Nanobody design against a bacterial EthD domain-containing protein

A glutamine sits near the end of a helix in this bacterial EthD domain-containing protein, its amide able both to give and to accept hydrogen bonds. A short loop leads from there into a strand, and a nanobody is modelled against both helix and strand. All structures and changes in binding here are computed, not measured.

Target: MQSGVIVLYNQPKDTAAFEQYYAEKHVPLFASHAQEIGVTRVELVKFAATIDGQRPTLYRMADLRWESRAALERGIATPGFKAVAADLANFATGGVTVLIGGKTN

Starting nanobody: QVQLVESGGGLVQAGGSLRLSCAASGFTVSDNNMHWYRQAPGKEREWVAAIYKTDDETHYADSVKGRFTISRDNAKNTVYLQMNSLKPEDTAVYYCNVFVRVTADFFELYWGQGTQVTVSS

Predicted complex (target, then binder):
């Protein structure tokens, strides 16, 4: 019953620029801080379409997991997490939503 | 599949030395930041040392600085923790871990099984 953070990216102005920065800068930055942050799993998703075949308003998602809510709360308070969060402004041109969640029960 | 196997633990007198090994498979040690942690009975797991893929930069917890040295042998895909001037408070199970990109879109933290270090006074 893990706790997690969901990062939702809106469609950026330039998808090629987003993908280049994401792959070359943002993901490596996050990976370099992962042990400090305490995250145990990360899944990256790129959305293809809405269920009815349209271009989605959301572009990408990252699903970050911790072993507990307490570990998550410690992790998001770290300098590493703050550095990763600050980096979003360098490429997330369509905006980004960051949500805390977890399994119910 | 990713696997980490620690070895080299044992019983040692205070002031003695041990070298721990962390043999890795399923990923390349030189491409990843490698860490050692330890956990004493009844305590939370604590960070000990790290070696980063970039420039083999090393970092240590204050409690072990000057006594412990982390290193790696890329040909053997193995990370080491040289522990000198051991103290009873160094008694713990020692773990290595790695945060590995398993596929293009999936990352996971892996732990070894741990190796027991016991330092008698």
């Amino acid at each position: 019953m893990q706790s997690g953070v969901i990062v939702l990216y809106n469609q950026p102005k330039d998808t090629a620029a987003f993908e280049q920065y994401y792959a070359e800068k943002h993901v490596p930055l996050f990976a370099s801080h992962a042990q400090e942050i305490g995250v145990t799993r990360v899944e990256l998703v790129k959305f293809a379409a809405t269920i009815d075949g349209q271009r989605p308003t959301l572009y990408r998602m990252a699903d970050l997991r911790w072993e507990s809510r307490a570990a998550l709360e410690r992790g998001i308070a770290t300098p590493g997490f703050k550095a990763v969060a600050a980096d979003l402004a360098n490429f997330a041109t369509g905006g980004v939503t960051v949500l805390i969640g977890g399994k119910t029960n | 599949q990713v696997q980490l196997v620690e070895s080299g633990g044992g019983l040692v007198q205070a002031g003695g030395s041990l070298r721990l090994s962390c043999a890795a498979s399923g990923f390349t040690v030189s491409d990843n930041n490698m860490h050692w942690y330890r956990q004493a009975p009844g305590k939370e797991r604590e960070w000990v040392a790290a070696i980063y893929k970039t420039d083999d930069e090393t970092h240590y917890a204050d409690s072990v600085k000057g006594r412990f040295t982390i290193s790696r042998d890329n040909a053997k895909n193995t990370v080491y923790l040289q522990m000198n001037s051991l103290k009873p408070e160094d008694t713990a199970v020692y773990y290595c871990n790695v945060f590995v990109r398993v596929t293009a879109d999936f990352f996971e933290l892996y732990w070894g099984q741990g190796t027991q270090v016991t330092v008698s006074s």

Numbering is sequential along each chain, without an antibody scheme. At first the binder's CDR3 pairs backbone to backbone with target T40, V42 and L44, while its F99 rests against the helix. Each candidate makes substitutions in the baseline, the best binder so far.

1. Binder H35, in CDR1, lies against target Q35, the helix glutamine. What does H35K do? The candidate ranks higher and becomes the baseline. Lysine keeps that contact, and binder Y52 gains a hydrogen bond to Q35, although F99 and F107 give up some packing. A flexible side chain may let its neighbors settle around the glutamine.

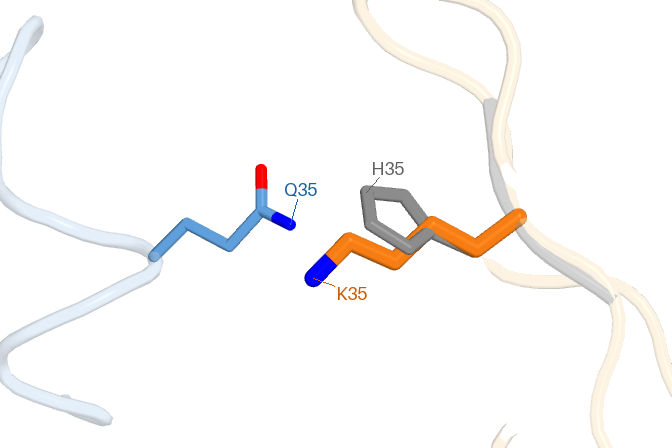
H35K beside target Q35, with the old binder laid onto the new pose; old side chains are gray, new ones orange and target residues blue. Each close-up shows one of several predicted models, with close polar atoms joined by dashes; the text follows the consensus of the predictions, so the two can differ.

2. Neither D56 in CDR2 nor V98 in CDR3 has a steady target contact. Can D56G+V98S matter? It ranks higher, and both substitutions are kept. The new residues make no steady contact either, so any benefit is probably indirect, perhaps through loop shape.

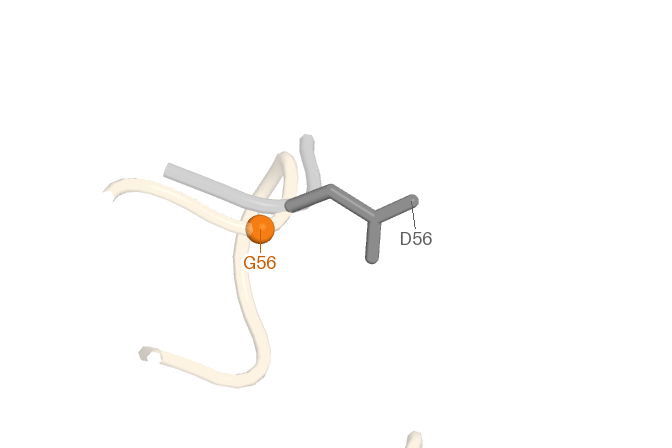
D56G, with no target residue close enough to draw.

3. Binder F99 now touches target A34, V39 and T40, while F106 lies over target R41 and E43. How does F99P+F106S fare without those rings? It ranks far lower, with no reliable placement on the target. Lost nonpolar surface or proline's constraint on the backbone could be responsible, but the substitutions cannot be separated.

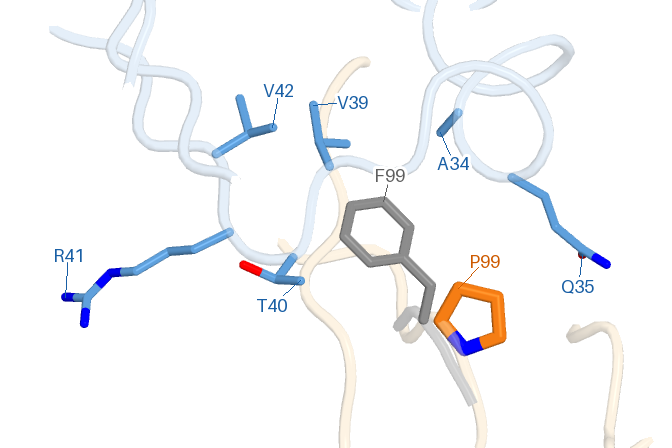
F99P laid onto the earlier pose, with target A34, Q35 and V39 to V42.

4. Binder T54 and N97 lack steady contacts, and F106 still covers target R41 and E43. What follows from T54I+N97T+F106V? The result ranks far higher and is the new baseline. The pose shifts: T97 hydrogen-bonds to target Q35, binder Y37 packs against it, and K35 bonds to the backbone of target S32. V106 retains the ring's partners, while I54 makes no steady contact. Better polar pairing at the helix is a plausible reason, though no single substitution can claim the gain.

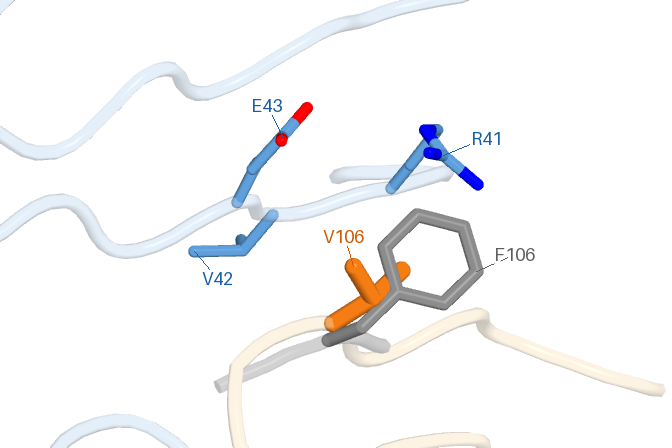
F106V with target R41, V42 and E43.

5. Binder A104, just before the paired stretch of CDR3, has no steady partner. Does A104P change anything? The ranking is about level, so alanine stays. Proline also makes no steady contact, and the loop seems to tolerate its rigidity.

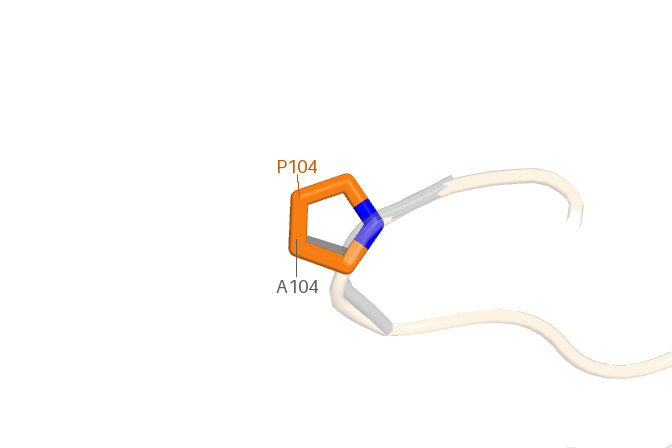
A104P, with no target residue within drawing range.

6. Along the paired stretch, binder D105 touches target L44, F107 touches V27 and L44, and L109 touches Q35, V39 and T40. Where does D105W+F107L+L109A land? Far lower. The backbone hydrogen bonds survive, but W105 no longer packs against L44, L107 misses V27, and A109 keeps only T40. Strand pairing apparently needs support from side chains that fit the surface beside it.

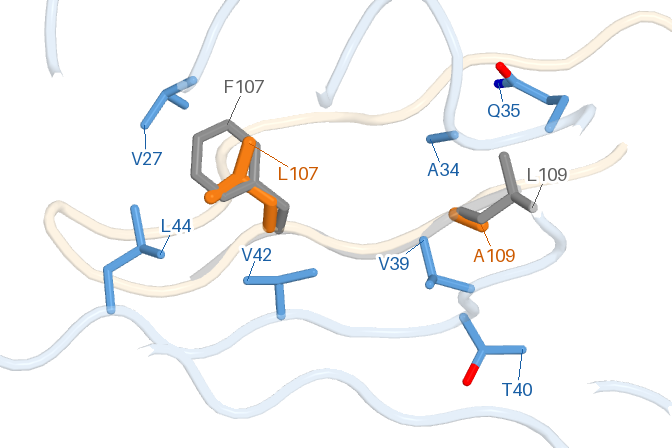
F107L and L109A among target V27, A34, Q35, V39, T40, V42 and L44.

7. Binder D55 in CDR2 and V102 in CDR3 have no lasting target contacts. What comes of D55G+V102L? This candidate ranks higher, and both carry forward. Neither new residue engages the target, but binder F107 regains packing on target V42 as V106 eases off E43. A small adjustment of the loops may be behind the gain.

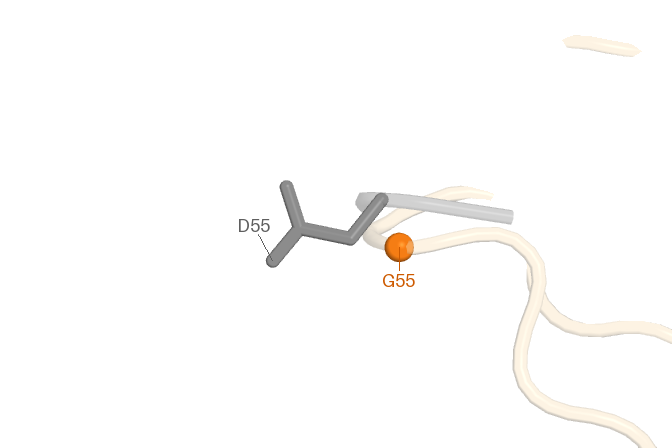
D55G, with no target residue near enough to show.

8. Binder N33 grazes target A31 and S32. F99 sits among target F30, A31, A34, V39 and V42, and L109 against Q35, V39 and T40. How is N33M+F99R+L109R received? It ranks far lower, and its pose is uncertain. Placing charged arginines on a largely nonpolar patch is probably costly, though the methionine may contribute.

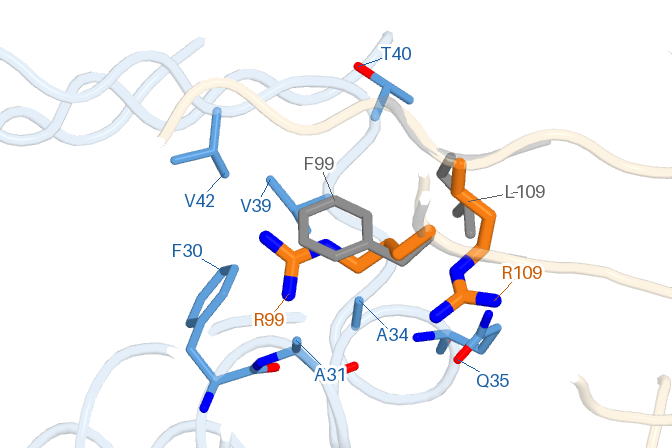
F99R and L109R laid onto the earlier pose, with target F30, A31, A34, Q35, V39, T40 and V42.

9. Binder K35 now hydrogen-bonds to target Q35 and the backbone of S32. What happens when K35H restores the original residue? The ranking falls. Histidine still packs against Q35 but makes neither bond, and binder Y52 loses touch with S32. Lysine's reach and terminal amine appear to suit this end of the helix.

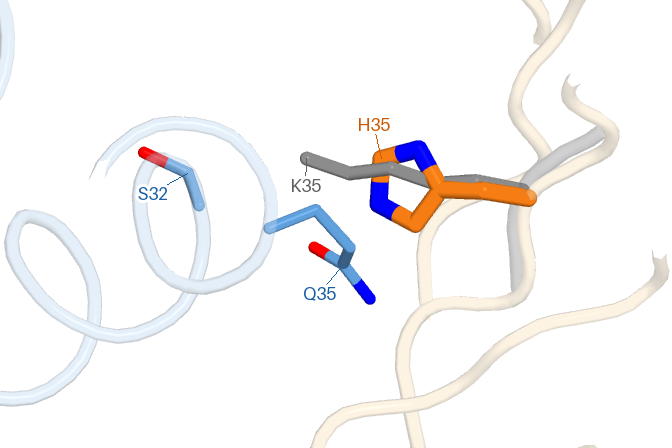
K35H with target S32 and Q35.

10. Binder V106 only brushes target R41, V42 and E43, while K35 bonds to the helix. What does K35H+V106F yield? A far lower rank. Histidine again lacks the hydrogen bonds, and F106 packs against R41 and E43. Since the drop exceeds that of K35H alone, phenylalanine seems to add a cost despite its fuller contact.

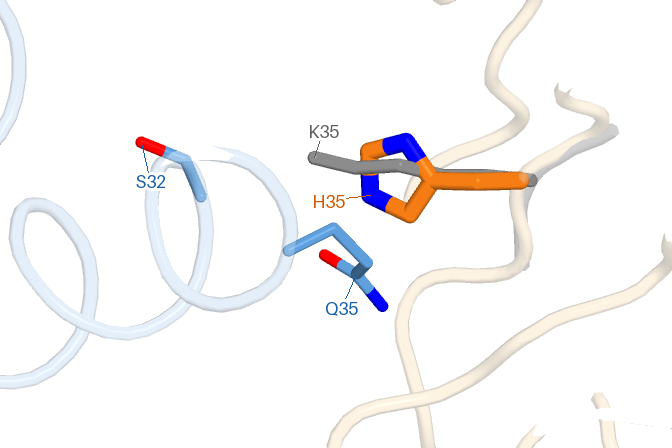
K35H beside target S32 and Q35.

11. Binder L109 lies against target Q35, V39 and T40. How does the larger side chain of L109F compare? It ranks far lower. The ring keeps Q35 and T40 but trades V39 for A34, and binder T97 loses its hydrogen bond to Q35. The extra bulk probably disturbs the arrangement around the glutamine.

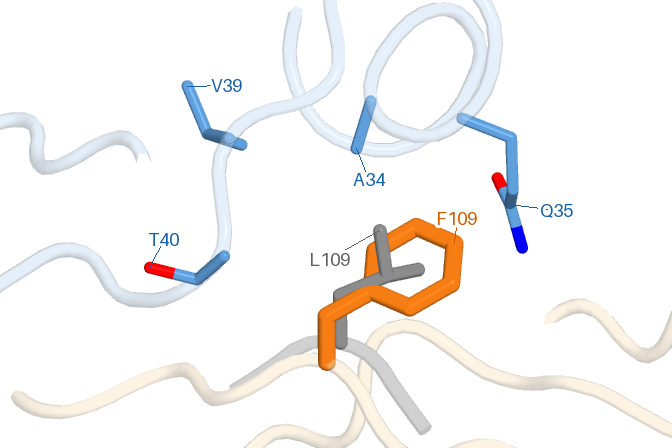
L109F with target A34, Q35, V39 and T40.

12. Binder S98 makes only glancing contact with target Q35. Does S98V, a return to the starting residue, make a difference? It does, ranking lower. Valine's contact is just as faint, while binder L109 picks up target G38 and Y52 loses S32. Serine may help position its neighbors, but direct contacts do not explain the preference.

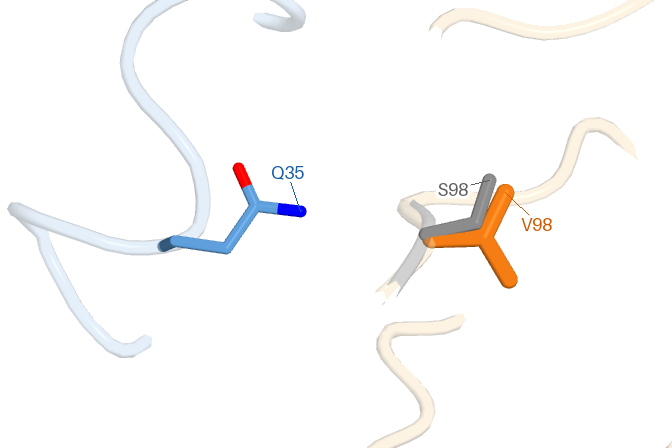
S98V near target Q35.

13. Binder R101 skims target V27, and L109 still meets Q35, V39 and T40. What is the effect of R101Y+L109I? The pair ranks lower. Tyrosine packs against target A31, but isoleucine lets go of V39, as alanine and phenylalanine did. Leucine's shape may matter here, although the tyrosine's share is unknown.

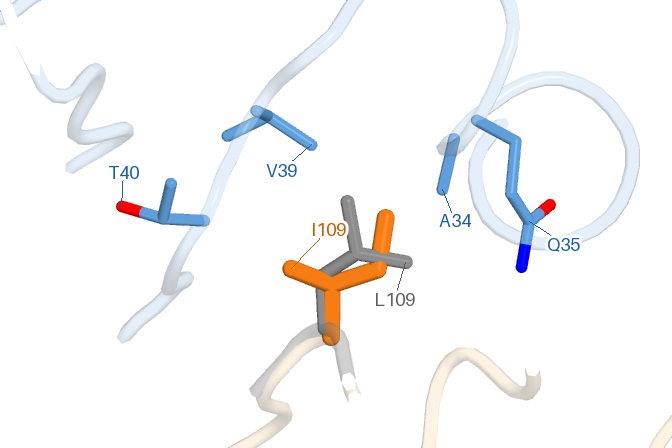
L109I with target A34, Q35, V39 and T40.

14. Binder K35 bonds to target S32 and Q35, and V106 sits lightly over R41, V42 and E43. How does K35T+V106D turn out? It ranks far lower, and no dependable pose emerges. Threonine is probably too short to replace lysine's bonds, and aspartate could be repelled by E43 even with R41 nearby.

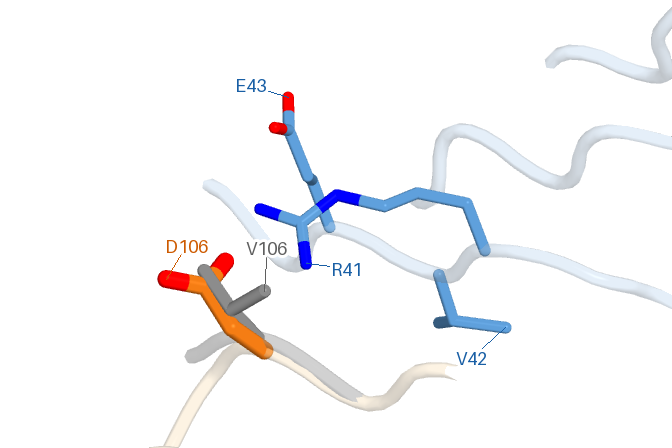
V106D with target R41, V42 and E43.

15. Binder T97 hydrogen-bonds to target Q35, while V106 has only slight contact with the strand. What about T97Y+V106F? This combination ranks far lower and cannot be placed with confidence. Tyrosine may crowd the glutamine, but F106 is already suspect, so the cause stays open.

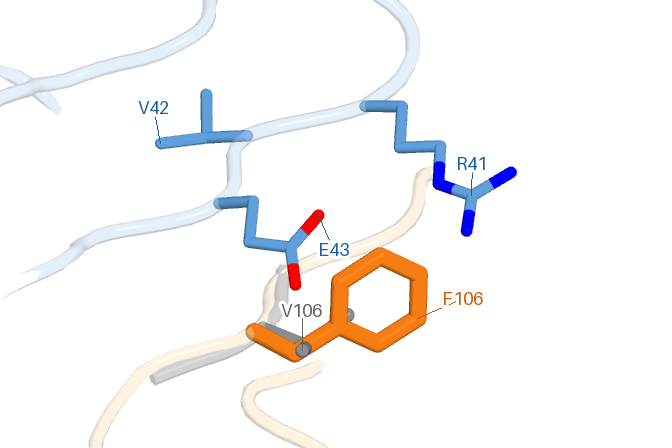
V106F with target R41, V42 and E43.

16. Binder S98 just reaches target Q35, as V106 just reaches R41, V42 and E43. Where does S98V+V106Y stand? It ranks lower. V98 remains marginal and Y106 packs against those strand residues, but binder E108 loses its salt bridge to target R41, and Y52 leaves S32. Tyrosine may compete for the arginine, yet S98V alone also ranks lower, so the ring's own cost is unclear.

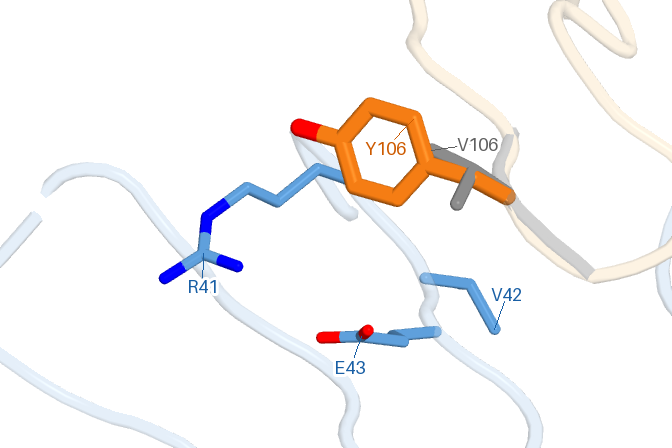
V106Y with target R41, V42 and E43.

The best design is candidate 7, which carries H35K+T54I+D55G+D56G+N97T+V98S+V102L+F106V. It ranks far higher than the start, and its predicted interface is confident.

Final nanobody: QVQLVESGGGLVQAGGSLRLSCAASGFTVSDNNMKWYRQAPGKEREWVAAIYKIGGETHYADSVKGRFTISRDNAKNTVYLQMNSLKPEDTAVYYCTSFVRLTADVFELYWGQGTQVTVSS

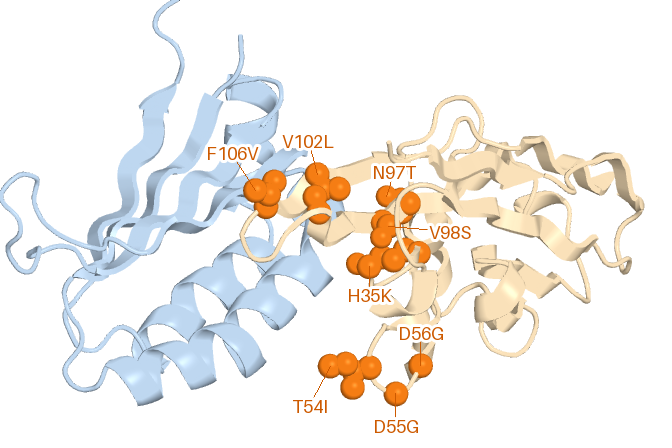
The final complex, with the target pale blue, the binder pale orange and side chains that differ from the start as orange spheres.

The predictions favor a binder that surrounds target Q35. A long hydrogen-bond donor, K35, reaches both the glutamine and the S32 backbone, a small polar T97 bonds to it too, and binder Y37, L109 and W111 pack around it. They also favor CDR3 backbone pairing with target T40, V42 and L44, supported by nonpolar side chains: F99 against target F30, A31, A34, V39 and V42, F107 against V27, V42 and L44, and L109 against V39 and T40. An acidic E108 complements target R41, and serine is preferred to valine at binder 98.

On the same computed evidence, avoid histidine at binder 35 and phenylalanine at 106 or 109. Charge at 99 or 109, smaller side chains at 99, 107 or 109, and bulk at 97 also look unfavorable, though each is tested only alongside other substitutions.